# A nanobody against protein N-terminal glutamine amidohydrolase

The binder covers a strand and neighbouring loops on the protein N-terminal glutamine amidohydrolase of a Candidatus Melainabacteria bacterium. This surface mixes aromatic and charged side chains with exposed backbone.

Target sequence: MGTVVFFETPMNREAYNYAPFYCEENIWHLCQEADFRAYDRSVVLISNPRSTCALWHQRARRAENEPVLWDYHVIMLFKKQGWKVFDLDTLLPTPTPVVEYLRGTFGELAVPDEFRPLFRVIDADEFVKVFSSDRSHMKNPDGSWHVPPPPWPAIERNERSNLMDLIDMEKKNVGQVMDLFQLEVAFTTDF

Starting nanobody: QVQLQESGGGLVQPGGSLRLSCAASGRTFSTYAMGWFRQAPGKGREFVASIKYDGDYTDYTDSVKGRFTISRDNAKNTMYLQMNNLKPEDTATYYCARNAPKILTFTDETVDHWGQGTQVTVSS

This is the structural model for those sequences.
């Protein structure tokens, strides 16, 4: 019986749809890429009650050792020989094993409470089905854009936009809200 | 399009005070983090202060902490910089800046709109 050698295609983030500042739409498309559909996947929205989440090793950083403050961010976790993270804005090697990502991005527990993240974890297939945004949060009242919209159509799959509800970590909604410790346990326990 | 108009600059003696204002056109001011940069003659533009879109987080460069206070009035689409105990090294052109959405950290690369600048001169 012969052994078949497979060359794995690198999961290079530059091969995927990316529009700056549209992380929720970037991830909505990423979850549906052929490269990931065969794996268990979760979408994770990152925010906190103050909308001041500190993330390290982000491309928008001011200096090498400084965090970027996001009001919210969105990433994908997928299970391929353990859980790994695909963050389209990280400077860490991507995809990153989940423990390495969490420690590199959020550090150890020295961060003041107002910058500590909460995480809404949603099954990827559920996220793809329920997520809807008319991009109104990115428009001025006169209809002009804050920044150029993505080259793809707005993701209006339901009767109303729900992005702001999904990033509100104090609202009950689809998925489950976790802190950093709970997230690490949820994705590093061997089930 | 978005227009940012600074005012309140001028000549002041060391130890004096000035209040800068930045008026923003349009109705979306309240959805943006706003900030101040400054540029002294022959120097690069540097970050001074920033404020989150709802006003509940502020940041300052070390050299102005305790002397400068950033604030905003979203009903008036206006941001302010109160500058107290001014020093000669505060002499610069001060620029109002609007950051790209979602990012609260200010760099030259994250700012998507700049004002025209207002001159602050601190001299005896």
């Amino acid at each position: 019986m012969g052994t078949v050698v497979f060359f794995e295609t690198p999961m290079n983030r530059e091969a995927y749809n990316y529009a700056p500042f549209y992380c929720e739409e970037n991830i909505w498309h990423l979850c549906q890429e052929a490269d990931f559909r065969a794996y268990d996947r979760s979408v994770v929205l990152i925010s906190n009650p103050r909308s001041t989440c500190a993330l390290w090793h982000q491309r928008a950083r001011r200096a090498e050792n400084e965090p970027v403050l996001w009001d919210y961010h969105v990433i994908m976790l997928f299970k391929k020989q353990g859980w790994k993270v695909f963050d389209l804005d990280t400077l860490l090697p991507t995809p990153t094993p989940v423990v390495e990502y969490l420690r590199g991005t959020f550090g150890e527990l020295a961060v003041p409470d107002e910058f500590r993240p909460l995480f809404r974890v949603i099954d990827a297939d559920e996220f793809v089905k329920v997520f809807s945004s008319d991009r109104s949060h990115m428009k001025n009242p006169d209809g002009s854009w804050h920044v150029p919209p993505p080259p793809w159509p707005a993701i209006e799959r339901n009767e109303r936009s729900n992005l702001m509800d999904l990033i509100d970590m104090e609202k009950k909604n689809v998925g489950q809200v976790m802190d950093l410790f709970q997230l690490e346990v949820a994705f590093t326990t061997d089930f | 399009q978005v227009q940012l108009q600074e005012s309140g600059g001028g000549l002041v003696q060391p130890g004096g005070s000035l209040r800068l204002s930045c008026a923003a056109s349009g109705r979306t001011f309240s959805t943006y983090a706003m900030g101040w940069f400054r540029q002294a003659p022959g120097k690069g533009r540097e970050f001074v202060a920033s404020i989150k879109y709802d006003g509940d987080y502020t940041d300052y460069t070390d050299s102005v902490k305790g002397r400068f206070t950033i604030s905003r009035d979203n009903a008036k689409n206006t941001m302010y910089l109160q500058m107290n105990n001014l020093k000669p090294e505060d002499t610069a052109t001060y620029y109002c800046a609007r950051n790209a959405p979602k990012i609260l950290t200010f760099t030259d690369e994250t700012v998507d709109h700049w004002g025209q600048g207002t001159q602050v001169t601190v001299s005896s």

All structures and outcomes here are a model's predictions, not laboratory measurements. Numbering is sequential along each chain, without an antibody scheme. Each mutant alters the incumbent, the best binder so far, and is compared with it.

## 1. Y57L and K102L

Problem: Do Y57L and K102L improve predicted affinity?

Solution: No, it drops sharply. In the incumbent, CDR2's Tyr57 rests against target Thr52, Leu69 and Phe115. CDR3's Lys102 forms a salt bridge with target Glu24 and hydrogen bonds to Phe21's backbone and Tyr72. Leucine's side chain can make no such bonds, but the mutant's placement is uncertain and neither substitution is isolated.

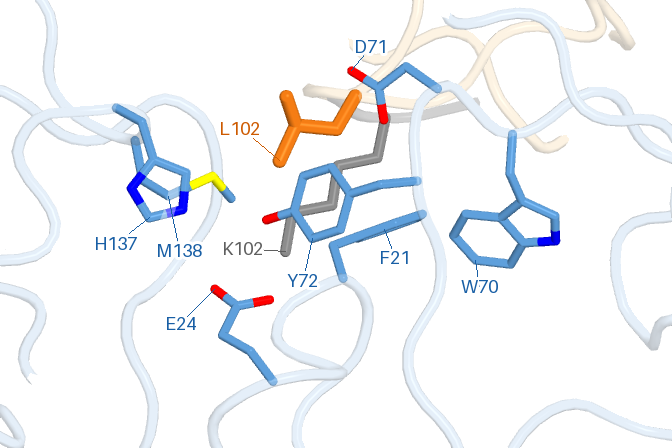
K102L overlaid on the earlier pose near target Glu24 and Tyr72, with the old side chain gray, the new orange and target residues blue. These views use one predicted model apiece and draw its polar contacts as dashes; the text follows the consensus of the predictions, so the two can differ.

## 2. Y53E and Y57S

Problem: Do Y53E and Y57S weaken or strengthen the modelled grip?

Solution: They weaken it, and no reliable pose emerges. CDR2's Tyr53 lies against target Asp71, which could repel a glutamate. Serine at 57 may also be too small to cover target Leu69 and Phe115.

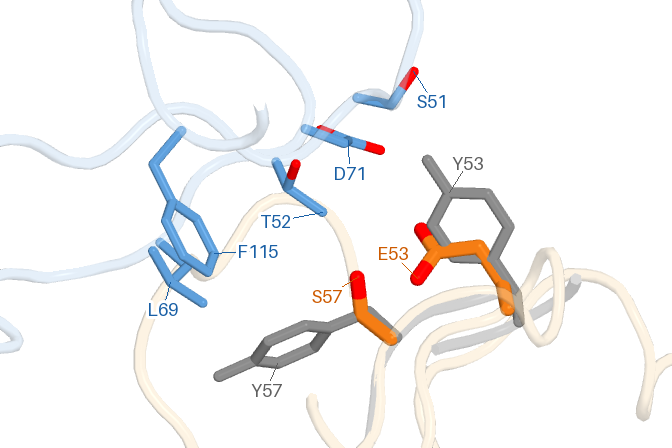
Y53E and Y57S overlaid on the earlier pose near target Leu69, Asp71 and Phe115.

## 3. Y57R and T105N

Problem: Is Y57R with T105N a predicted upgrade?

Solution: No, a large downgrade, with uncertain docking. CDR3's Thr105 touches target Arg62 and Val68 and hydrogen-bonds to Leu69's backbone. Asparagine may fit there less well, or losing the ring at binder position 57 may matter more.

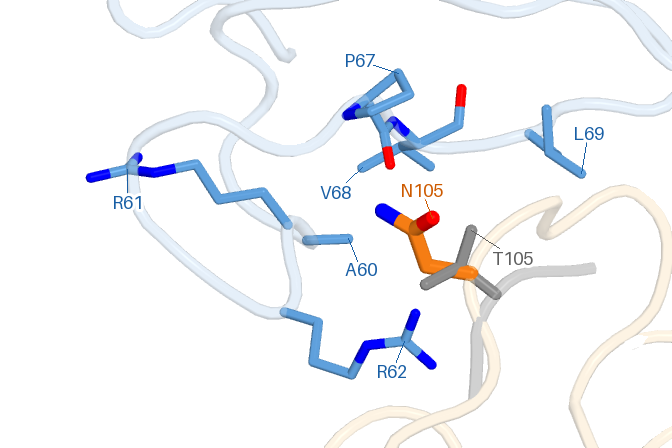
T105N overlaid on the earlier pose near target Arg62, Val68 and Leu69.

## 4. D59L and L104F

Problem: Is the D59L/L104F mutant predicted to bind worse than the incumbent?

Solution: Yes, far worse, and the model cannot settle on a pose. D59L removes CDR2's salt bridge to target Arg62. CDR3's Leu104 nestles against target Thr52 and Leu69, pairing backbones with the latter, and a bulkier phenylalanine might disrupt that pairing.

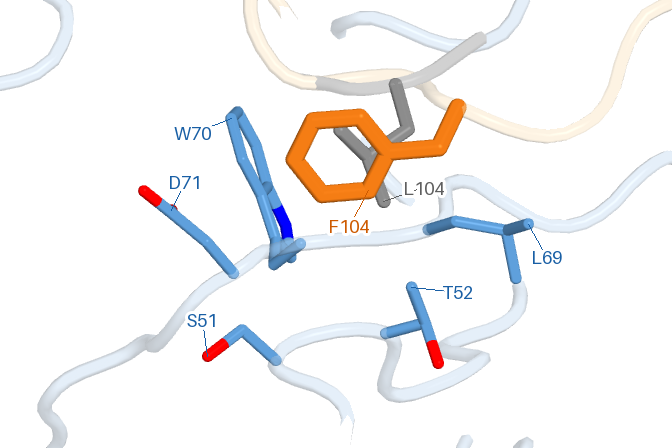
L104F beside target Thr52 and Leu69.

## 5. Y32R and K102N

Problem: Do Y32R and K102N raise computed affinity?

Solution: Yes, it rises, making this the incumbent. In CDR1, Arg32 keeps tyrosine's hydrogen bond to target His146 but loses the one to Asn140. Binder Asn102 gives up the Glu24 salt bridge while keeping bonds to the target backbone at Phe21 and Asp71. That bridge therefore seems dispensable, though neither substitution earns sole credit.

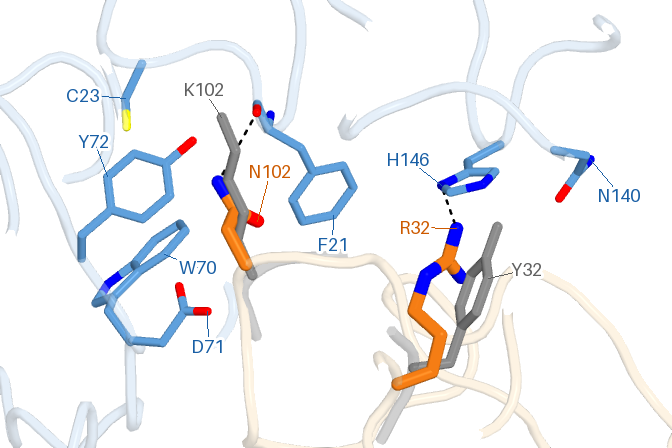
K102N and Y32R with target Phe21, Asp71, Tyr72 and His146.

## 6. K52V

Problem: Does K52V loosen or tighten the predicted grip?

Solution: It loosens it greatly, leaving no dependable pose. CDR2's Lys52 runs along target Ser51 and Thr52 and hydrogen-bonds to Arg50's backbone. Valine is short and nonpolar, so this lone substitution suggests that the reach and polar tip matter.

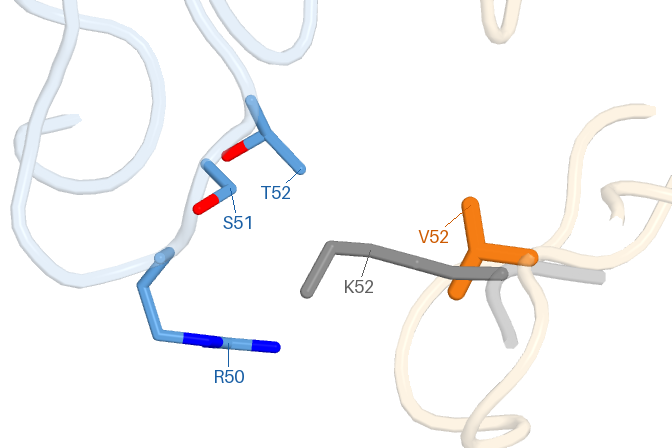
K52V beside target Arg50, Ser51 and Thr52.

## 7. R32L and K52N

Problem: Is R32L with K52N an upgrade in the model?

Solution: No, a downgrade. Binder Leu32 only grazes target His146, which now hydrogen-bonds to binder Arg98 and Asp112 instead. Binder Asn52 merely brushes target Thr52 and misses Arg50's backbone, suggesting that polarity without length is insufficient.

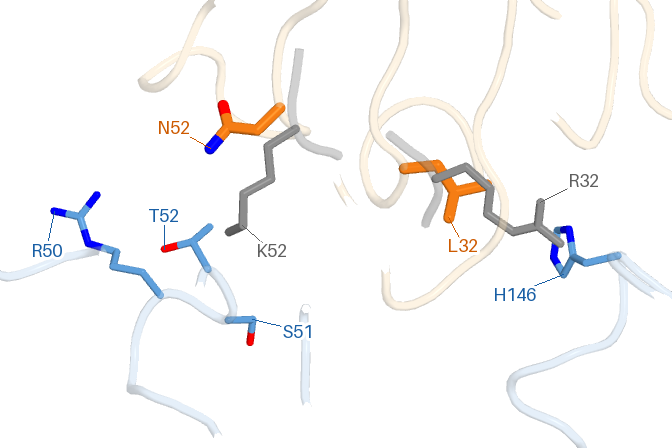
K52N and R32L with target Arg50, Thr52 and His146.

## 8. A100K

Problem: Is the A100K mutant expected to bind worse than the incumbent?

Solution: No, they are comparable, and the incumbent stays. At this CDR3 position, both side chains touch target Phe21. Changes elsewhere may cancel: binder Asn102 gains a hydrogen bond to target Tyr72, while binder Arg32 loses its bond to target His146.

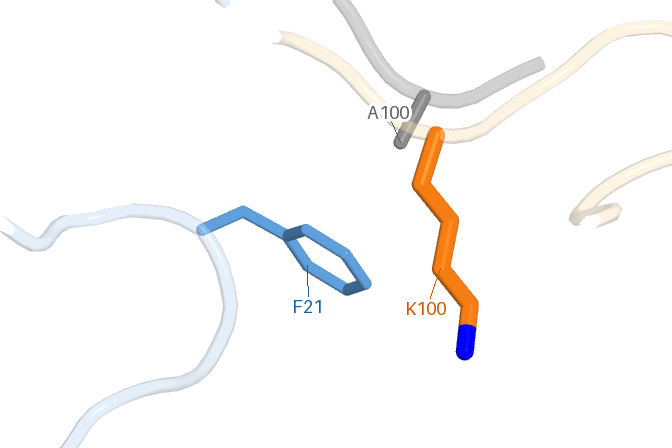
A100K beside target Phe21.

## 9. T31S and N102H

Problem: Do T31S and N102H improve modelled affinity?

Solution: Yes, it improves, and both carry forward. Binder His102 lies among target Phe21, Trp70 and Tyr72 and gains hydrogen bonds to Asp71 and Tyr72. A compact polar ring plausibly suits this aromatic yet polar site. CDR1's Ser31 skims target His146, where threonine has no steady contact, so it may contribute too.

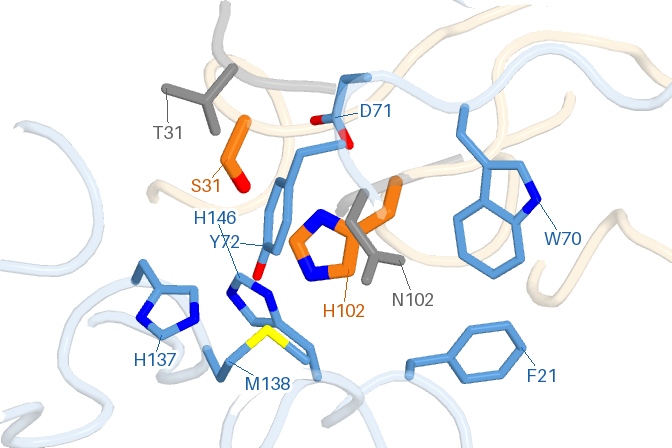
N102H and T31S with target Trp70, Asp71, Tyr72 and His146.

## 10. G26T and Y57R

Problem: Do G26T and Y57R weaken or strengthen the computed grip?

Solution: They weaken it severely. Binder Arg57 still touches target Leu69 and Phe115 and adds a salt bridge to Glu114, while CDR1 position 26 loses a faint contact with target Pro141. These contacts do not explain so large a fall.

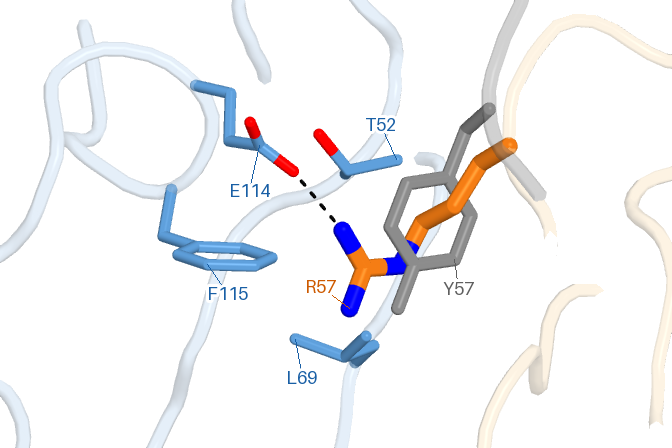
Y57R beside target Leu69, Glu114 and Phe115.

## 11. Y53W and H102K

Problem: Is Y53W with H102K a predicted upgrade?

Solution: No, a steep downgrade, with the pose in doubt. Binder Tyr53 and His102 both hydrogen-bond to target Asp71, and both are replaced. The starting design accommodates lysine at 102, so tryptophan's bulk or missing hydroxyl is a plausible cause, though not an isolated one.

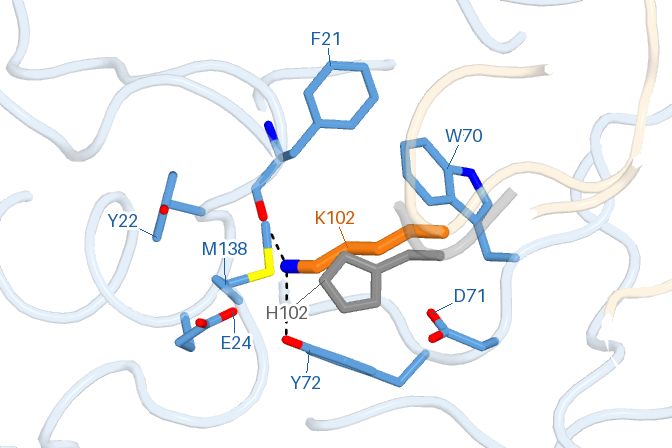
H102K near target Glu24, Asp71 and Tyr72.

## 12. R27H and H102W

Problem: Is the R27H/H102W mutant a worse binder in the model?

Solution: Yes, much worse, and it cannot be placed reliably. CDR1's Arg27 leans on target Pro141, a contact histidine might lose. Tryptophan at binder position 102 may be too large for the space between target Phe21, Trp70 and Tyr72.

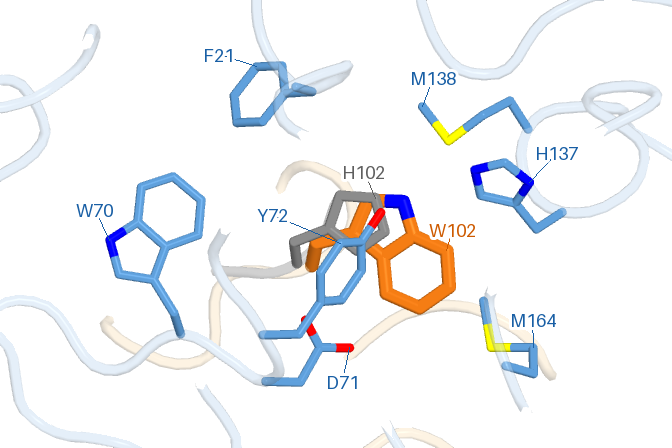
H102W among target Phe21, Trp70 and Tyr72.

## 13. R32H and H102L

Problem: Do R32H and H102L increase predicted affinity?

Solution: No, it falls steeply, and the pose is uncertain. Leucine at binder position 102 again accompanies a large loss, plausibly because its side chain cannot hydrogen-bond to target Asp71 or Tyr72. The effect of replacing binder Arg32, which touches target His146, cannot be separated.

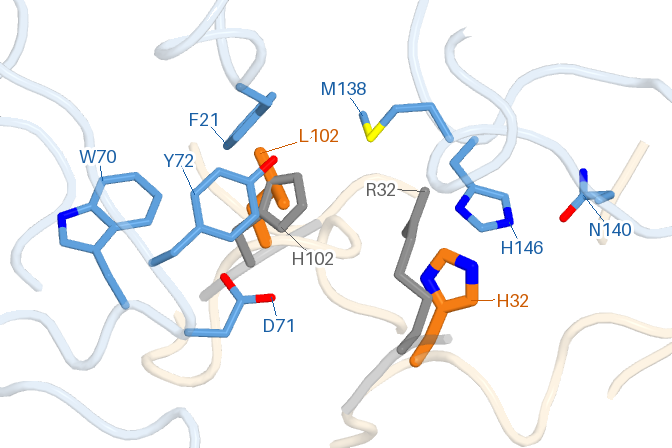
H102L and R32H with target Asp71, Tyr72 and His146.

## 14. Y57R and T107S

Problem: Do Y57R and T107S loosen or tighten the expected grip?

Solution: They loosen it. CDR3's Ser107 keeps threonine's contact with target Arg62, and binder Arg57 again bridges to target Glu114. Every mutant lacking Tyr57 falls behind, suggesting that its ring suits target Leu69 and Phe115, although each carries a second substitution.

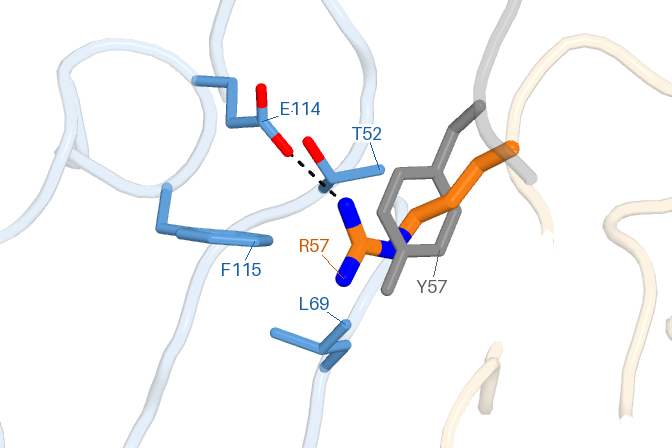
Y57R with target Leu69, Glu114 and Phe115.

## 15. R32L

Problem: Is R32L alone a predicted upgrade?

Solution: Yes, an upgrade, and it becomes the incumbent. Binder Leu32 sits against target His146, as arginine does, and neighbouring binder Ser31 gains a hydrogen bond to that histidine. The smaller side chain may let CDR1 settle more favorably. This also points to K52N as the liability in mutant 7, though the background differs.

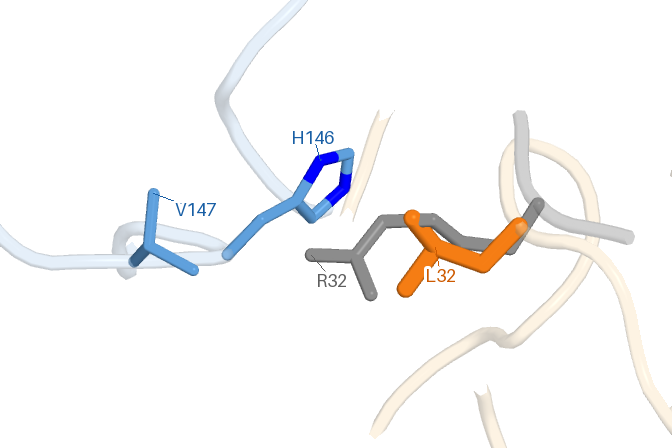
R32L beside target His146 and Val147.

## What this target wants

Mutant 15 is the overall best. It differs from the start by T31S, Y32L and K102H and is predicted to bind far better, with a confidently modelled interface.

Final nanobody: QVQLQESGGGLVQPGGSLRLSCAASGRTFSSLAMGWFRQAPGKGREFVASIKYDGDYTDYTDSVKGRFTISRDNAKNTMYLQMNNLKPEDTATYYCARNAPHILTFTDETVDHWGQGTQVTVSS

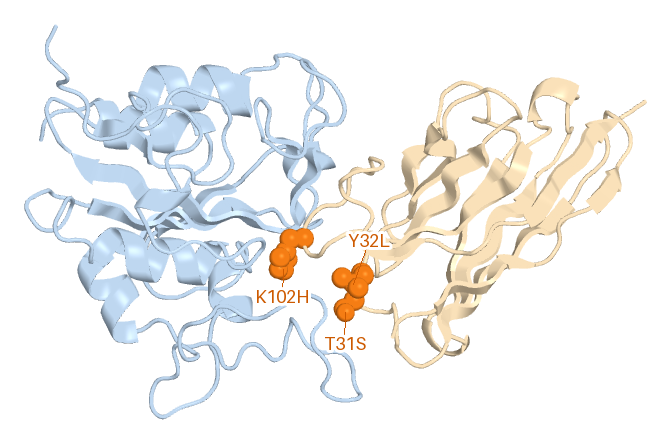
The final complex, with the target pale blue, the binder pale orange and side chains that differ from the start as orange spheres.

The predictions favor a CDR3 that follows the target's strand, with binder His102 and Leu104 pairing backbones with target Asp71 and Leu69, and binder Thr105 adding a hydrogen bond. Position 102 appears to want a compact polar side chain that can also lie among aromatic rings.

In CDR2, they favor a long hydrogen-bond donor, Lys52, reaching target Arg50's backbone, along with Tyr53 bonding to target Asp71 and Tyr57 covering target Leu69 and Phe115. In CDR1, they favor small, polar Ser31 and nonpolar Leu32 against target His146. Lysine at binder position 100 brings no clear gain.

Shortening binder Lys52 is the clearest thing to avoid. On evidence from paired substitutions only, the predictions also discourage replacing either CDR2 tyrosine, even to gain a salt bridge, putting leucine or tryptophan at 102, and enlarging Leu104.